# Nanobody mutations against an RHS repeat domain-containing protein

The target is an RHS repeat domain-containing protein from Oceanospirillum beijerinckii.

Target sequence: MQVQTNQQLPVSFRYDAQGRISQRITHLEDSEKPNIRTWYYDDNGEQPVRIQWEDGTSSQFEYDVEGNLVSTVNPAGHSERYQYGAFDKLIQSTDPLGASTFYFYNKEGEFSGVANS

Starting nanobody, numbered sequentially along the chain: QVQLVESGGGLVQPGGSLRLSCVDSRSDFDYDIKNWYRQAPGKERELVAALLLEYVASYADSVKGRFTISRDNAKNTVYLQMRDLKPEDTAVYYCNLVDKETEEPTPWGQGTQVTVSS

The predicted pose of the binder on its target:
Amino acid sequence: MQVQTNQQLPVSFRYDAQGRISQRITHLEDSEKPNIRTWYYDDNGEQPVRIQWEDGTSSQFEYDVEGNLVSTVNPAGHSERYQYGAFDKLIQSTDPLGASTFYFYNKEGEFSGVANS
Amino acid sequence: QVQLVESGGGLVQPGGSLRLSCVDSRSDFDYDIKNWYRQAPGKERELVAALLLEYVASYADSVKGRFTISRDNAKNTVYLQMRDLKPEDTAVYYCNLVDKETEEPTPWGQGTQVTVSS
């Protein structure tokens, strides 16, 4: 029987008082400091408004009243925006340079194609 | 020419789970939109899931809540996690990719068979 000396480092999770995932902790073999990913929430929100990544950078997220993602800001500070139509379907995205992509759906509500502006 | 390879299919009992993978044979995996389709015998190919943006996906009603599309940026791989599988999910599953600039999807690969036996 071969004992595996495991090169996979342990991963642990922490949760806030509301039971939402708040941290993912990965222990590194060559470092006393673990890698930590942190999720931040509004008081009663179920979706994160910010994620701090293991490298110290972060991403930010905004949602509409239906819970659809309407804006992201990536670690480089670049923002994207998203618009939704009927049945909360994505109909348009706009990249950091202001270029738009349009999203189309067939009669069954299935994604069917894109077009750029 | 892009050559997509689907894998991870198999025989599973109802209520089971499978994770499908789609790998592009090229080293450059920069397509914007990732899709999974399925085709049951005698039926038309239908969209199952589309990853439209990094954090925005669209699903067919029949799989919503049971299937999750995702991407591993480091491995150049698109996944379809299937849970609570039903006999109606029996089909050959295909991925394709779309570059938003050209708007053309990639050619179909061989697909991967999923069989859910009751």

All structures and changes in binding described here are computational predictions, not measurements.

## Trial 1: Y55F and E103D

Y55F with E103D sharply lowers predicted affinity. In the parent sequence, CDR2 Tyr55 rests against target Phe61 and Leu69, and CDR3 Glu103 against target Val114. The mutations remove a hydroxyl and shorten an acidic side chain. Both are conservative, yet the variant cannot be placed reliably, so its contacts offer no explanation.

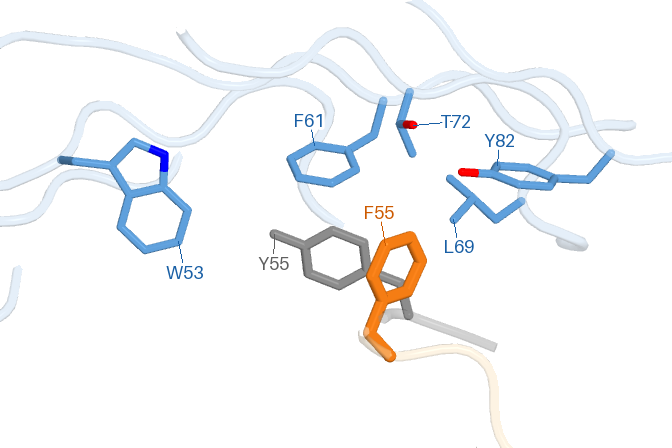
Y55F is overlaid on the parent pose near target Phe61 and Leu69, with the old side chain gray, the new orange and target residues blue. Throughout, dashed lines are the polar contacts of just the one model drawn; the description keeps to bonds found in a majority of the models.

## Trial 2: I33F and K100R

With I33F and K100R, predicted affinity falls steeply and the binding mode becomes uncertain. The parent's CDR1 Ile33 touches target Phe111 and Val114, where a rigid ring may be too bulky. Its CDR3 Lys100 hydrogen-bonds to target Asn116 through the backbone, which arginine could in principle also do.

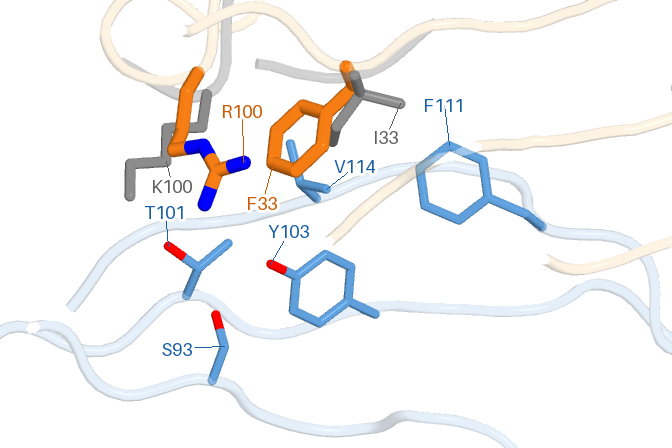
I33F and K100R are overlaid on the parent pose near target Tyr103, Phe111 and Val114.

## Trial 3: I33V and E103D

Predicted affinity is much lower for I33V plus E103D, and no dependable pose emerges. Each mutation removes a carbon from a side chain that touches target Val114. Shortening both might loosen that patch, though their effects cannot be separated.

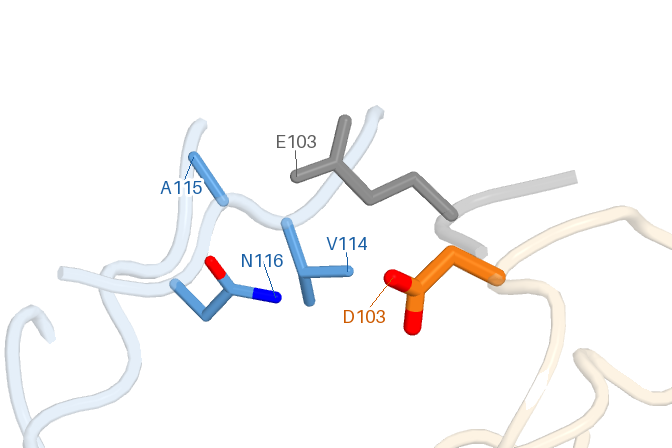
E103D is overlaid on the parent pose near target Val114, Ala115 and Asn116.

## Trial 4: L53P and E103F

L53P and E103F bring a large decrease in predicted affinity, leaving the placement unresolved. The parent's CDR2 Leu53 lies against target Tyr82, Leu90 and Ser93, and proline may distort this loop. Phenylalanine replaces the flexible acid beside target Val114 with a bulky ring.

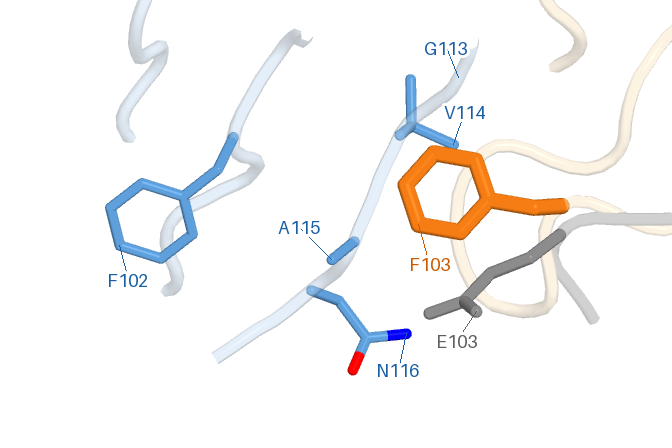
E103F is overlaid on the parent pose near target Val114 and Asn116.

## Trial 5: I33V and L53F

Combining I33V with L53F greatly reduces predicted affinity. The nanobody loses a methyl group near target Phe111 and gains a ring near target Tyr82 and Leu90. Aromatic stacking might seem attractive there, but the pose is too uncertain to show any.

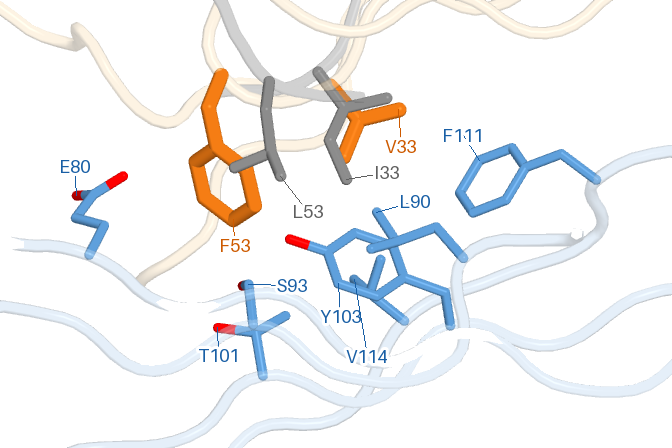
L53F and I33V are overlaid on the parent pose near target Leu90, Ser93 and Phe111.

## Trial 6: L53F and V98G

Predicted affinity drops far below the parent's with L53F and V98G, again without a trustworthy pose. CDR3 Val98 only grazes target Val114, but glycine could make the loop more flexible. The recurrence of L53F suggests crowding at binder position 53 without proving it.

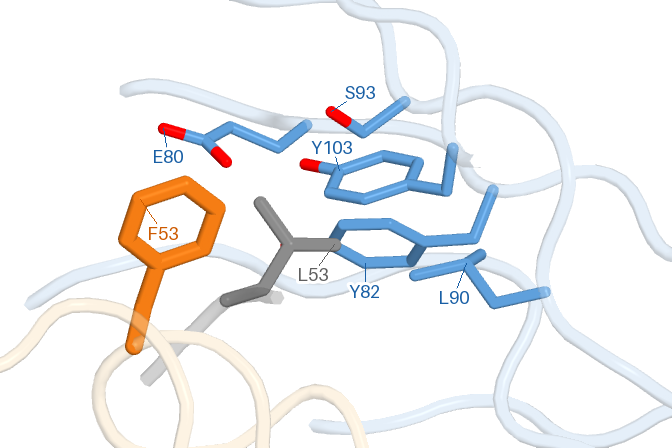
L53F is shown with target Tyr82, Leu90 and Ser93.

## Trial 7: N35K and L52F

The N35K and L52F variant has much lower predicted affinity and no well-defined placement. The parent's CDR2 Leu52 nestles among target Leu90, Tyr103 and Phe111, while its CDR1 Asn35 just brushes Phe111. A larger ring could crowd this hydrophobic patch, and lysine would bring a charge to its edge.

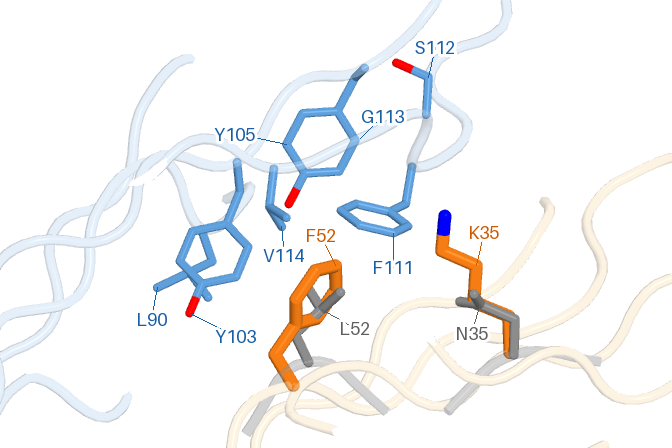
L52F and N35K are overlaid on the parent pose near target Leu90, Tyr103 and Phe111.

## Trial 8: L53V and K100Y

L53V together with K100Y decreases predicted affinity sharply. Valine shortens the side chain facing target Tyr82 while remaining nonpolar, and tyrosine removes a positive charge from the CDR3 residue that bonds to target Asn116. With the pose in doubt, the cause stays open.

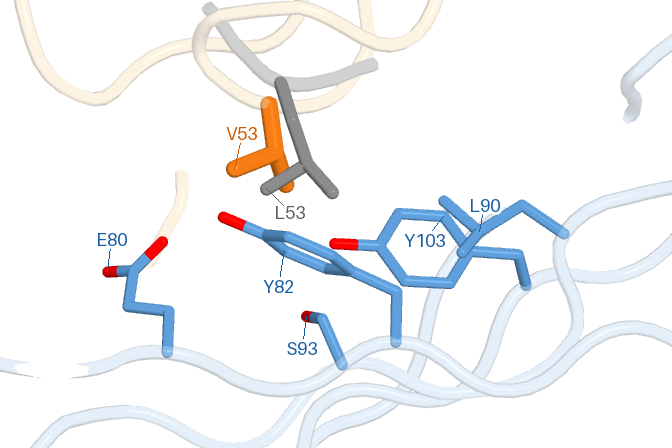
L53V is overlaid on the parent pose near target Tyr82, Leu90 and Ser93.

## Trial 9: L52A and Y55W

With L52A and Y55W, predicted affinity is far lower and the complex is poorly defined. Alanine removes most of the side chain that meets target Leu90, Tyr103 and Phe111, plausibly leaving a cavity. That loss could mask whatever the larger ring does beside target Phe61 and Leu69.

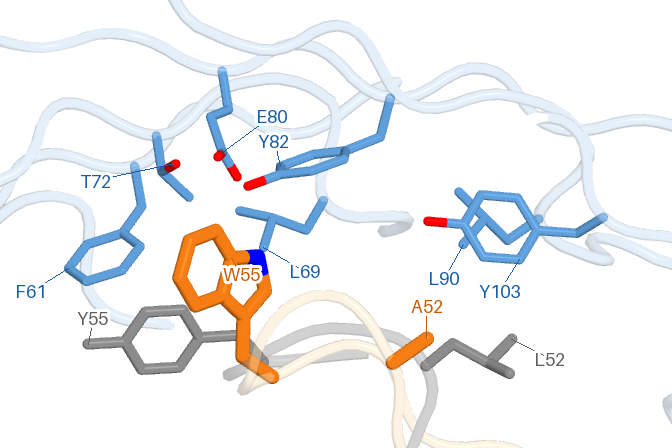
Y55W and L52A are overlaid on the parent pose near target Phe61, Leu69, Leu90 and Tyr103.

## Trial 10: L52I and S58D

L52I and S58D cause a steep fall in predicted affinity. Isoleucine keeps leucine's volume but branches nearer the backbone, which may fit the hydrophobic patch poorly. CDR2 Ser58 only skims target Lys89 and Tyr105. Aspartate could pair with that lysine, but no credible pose supports the idea.

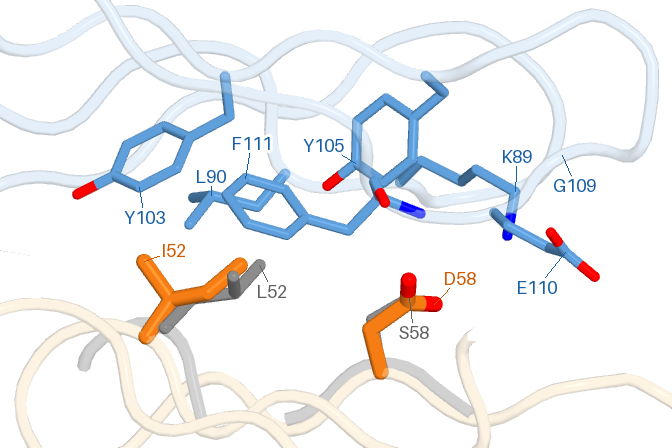
L52I and S58D are overlaid on the parent pose near target Lys89, Tyr105 and Phe111.

## Trial 11: L52F and E101L

Predicted affinity decreases greatly with L52F and E101L, and the placement is unreliable. CDR3 Glu101 has only marginal contact with target Asn116, so leucine has little obvious surface to cover. Suspicion falls more on the ring replacing binder Leu52, although it is not tested alone.

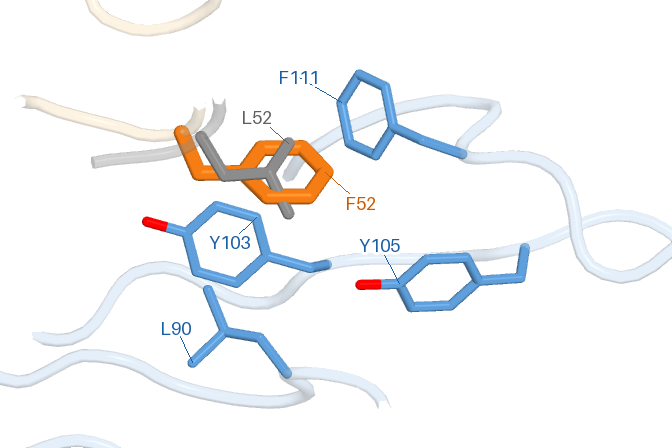
L52F is overlaid on the parent pose near target Leu90, Tyr103 and Phe111.

## Trial 12: L53Y and E101M

For L53Y with E101M, predicted affinity is much lower and no pose is convincing. Methionine removes a charge near target Asn116. Tyrosine, like phenylalanine, may be too large for the space that binder Leu53 occupies beside target Tyr82 and Leu90.

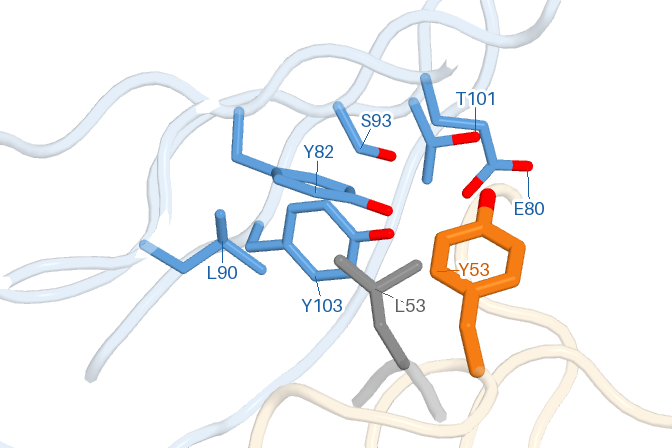
L53Y is overlaid on the parent pose near target Tyr82, Leu90 and Ser93.

## Trial 13: L52I and Y55P

L52I plus Y55P strongly decreases predicted affinity, leaving the orientation uncertain. Proline removes the ring that meets target Phe61 and Leu69 and constrains the backbone, while isoleucine reshapes the side chain facing target Leu90. Either could unsettle CDR2.

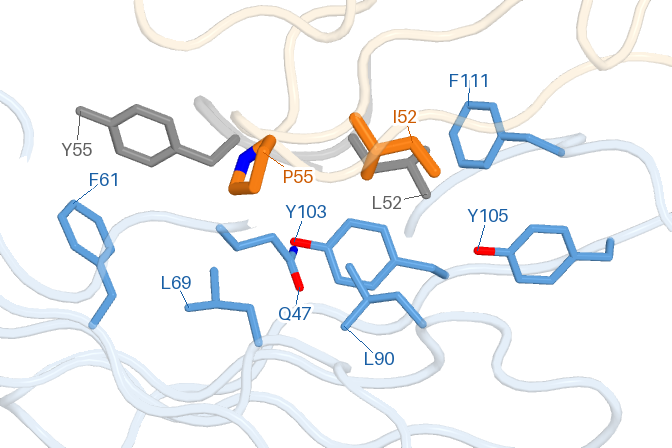
L52I and Y55P are shown with target Phe61, Leu69, Leu90 and Tyr103.

## Trial 14: L53T and Y55F

With L53T and Y55F, predicted affinity increases greatly. Binder Thr53 gives up leucine's contacts with target Leu90 and Ser93, but stays against target Tyr82 and now hydrogen-bonds to it. Binder Phe55 retains target Phe61 and Leu69 and adds Thr72, while binder Val56 also reaches Tyr82.

A small polar side chain beside a nonpolar ring may seat CDR2 more closely, though neither mutation is isolated. Y55F also appears in trial 1, so it does not guarantee a gain. This variant becomes the parent sequence.

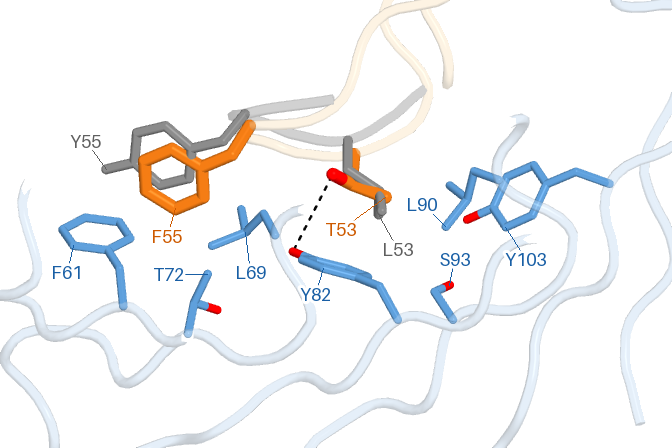
L53T and Y55F are shown with target Phe61, Leu69, Thr72 and Tyr82.

## Trial 15: N35Y and S58N

N35Y and S58N leave predicted affinity far below that of the new parent. The original residues lightly touch the target, Asn35 at Phe111 and Ser58 at Lys89 and Tyr105, but neither replacement keeps a stable contact. The nanobody shifts, and its Thr53 loses the hydrogen bond to target Tyr82. Even peripheral residues apparently help set the pose.

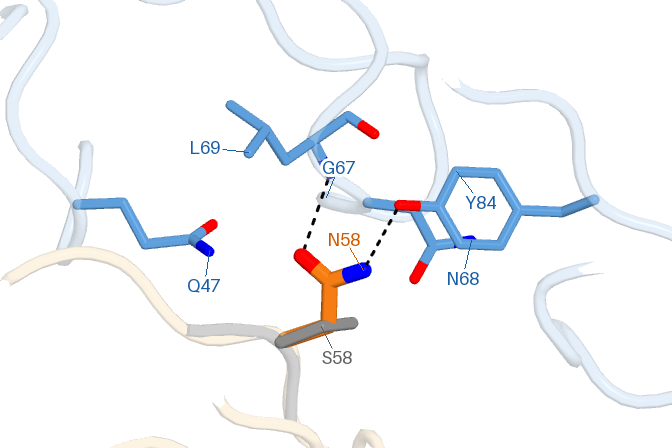
S58N is shown near target Asn68, Leu69 and Tyr84, with the parent overlaid on the new pose.

## Trial 16: Y31W and T53S

Predicted affinity is lower with Y31W and T53S. CDR1 Tyr31 grazes target Glu80 and Asp95, whereas tryptophan finds no lasting contact. Binder Ser53 preserves both the packing and the hydrogen bond with target Tyr82, and binder Asn35 settles against target Phe111. The decrease could reflect the CDR1 change or the loss of threonine's methyl group.

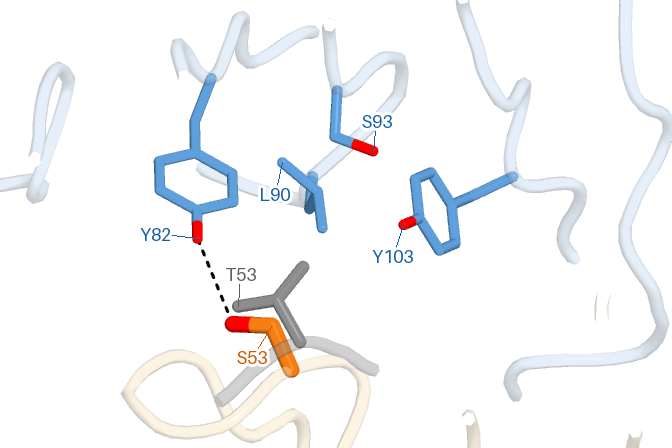
T53S is shown with target Tyr82, Leu90 and Ser93.

## Trial 17: Y31M and A50T

Y31M with A50T produces a large decrease in predicted affinity. Methionine loses the light contacts of binder Tyr31. In CDR2, Thr50 meets target Phe111 as alanine does, but its extra bulk may displace the loop, since binder Thr53 no longer bonds to target Tyr82. Like charges also separate (binder Glu46 from target Glu110, binder Lys64 from target Lys89), evidently without compensating.

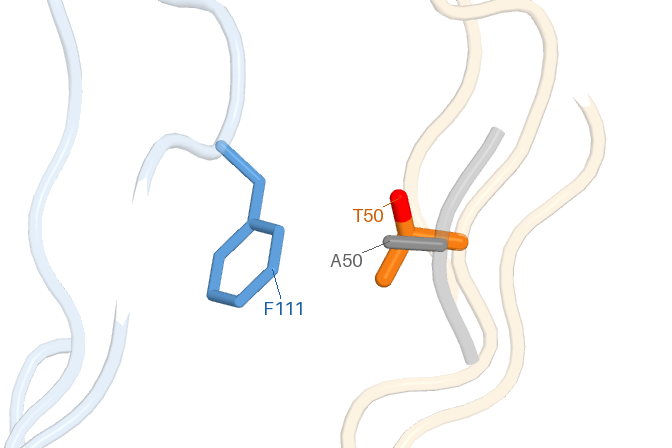
A50T is shown with target Phe111.

## Trial 18: I33P and L52I

I33P and L52I make predicted affinity much lower. Binder Pro33 keeps target Phe111 and Val114 but loses Tyr103, which Ile33 touches in the current parent. Binder Ile52 trades target Leu90 for Tyr105.

Binder Asn35 and Val98 gain packing against target Phe111 and Val114 respectively, and binder Glu46 moves away from target Glu110. However, target Tyr82 loses its hydrogen bond to binder Thr53 and its contact with binder Val56, which probably matters more.

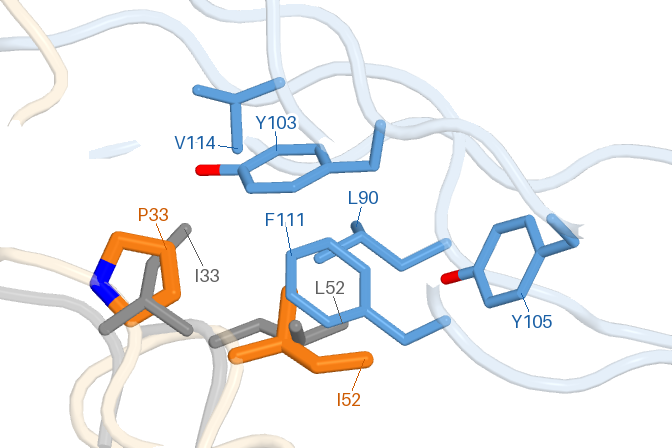
L52I and I33P are shown with target Leu90, Tyr103, Tyr105 and Phe111.

## Trial 19: I33V and F55W

With I33V and F55W, predicted affinity increases. Binder Trp55 keeps target Phe61, Leu69 and Thr72 and extends to target Trp53. Binder Val33 retains Phe111 but releases Tyr103 and Val114 on the target, while binder Asn35 now lies against Phe111 and binder Lys100 against Tyr103.

The broader ring plausibly covers more hydrophobic surface, but the mutations are not tested separately. Both residues occur in earlier variants with much lower predicted affinity, so context appears important. Both are carried forward.

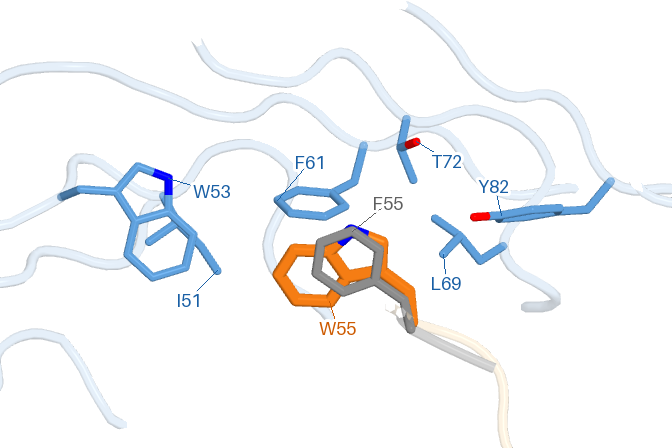
F55W is shown with target Trp53, Phe61, Leu69 and Thr72.

## The resulting design

The best design comes from trial 19 and differs from the start by I33V, L53T and Y55W. Its predicted affinity is far higher than the starting nanobody's, and its interface is modelled with confidence.

Final sequence: QVQLVESGGGLVQPGGSLRLSCVDSRSDFDYDVKNWYRQAPGKERELVAALLTEWVASYADSVKGRFTISRDNAKNTVYLQMRDLKPEDTAVYYCNLVDKETEEPTPWGQGTQVTVSS

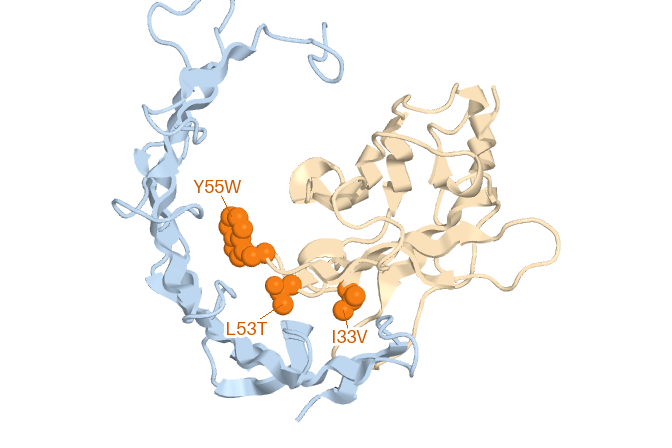
The final complex shows the target in pale blue, the binder in pale orange and the mutated side chains as orange spheres.

## What the predictions favor

Because all mutations come in pairs, preferences at single positions are inferences. The predictions favor a CDR2 with leucine at 52 against target Leu90, Tyr103 and Phe111, threonine at 53 hydrogen-bonding to target Tyr82, and valine at 56 alongside. Position 55 suits a broad aromatic ring spanning target Trp53, Phe61, Leu69 and Thr72.

Around target Phe111, the favored arrangement uses the binder's compact Val33, Asn35 and Ala50, together with framework Leu47. In CDR3, Lys100 lies against target Thr101 and Tyr103 and hydrogen-bonds to the latter. Binder Glu101 and Glu103 form backbone-mediated hydrogen bonds with target Asn116, and Glu103 also covers target Val114 and Ala115.

The predictions argue against replacing binder Leu52, placing rings at 53, enlarging 35 or 50, or putting proline at 33, 53 or 55. Above all, they disfavor combinations that break the hydrogen bond to target Tyr82, even when these add packing or relieve charge repulsion elsewhere.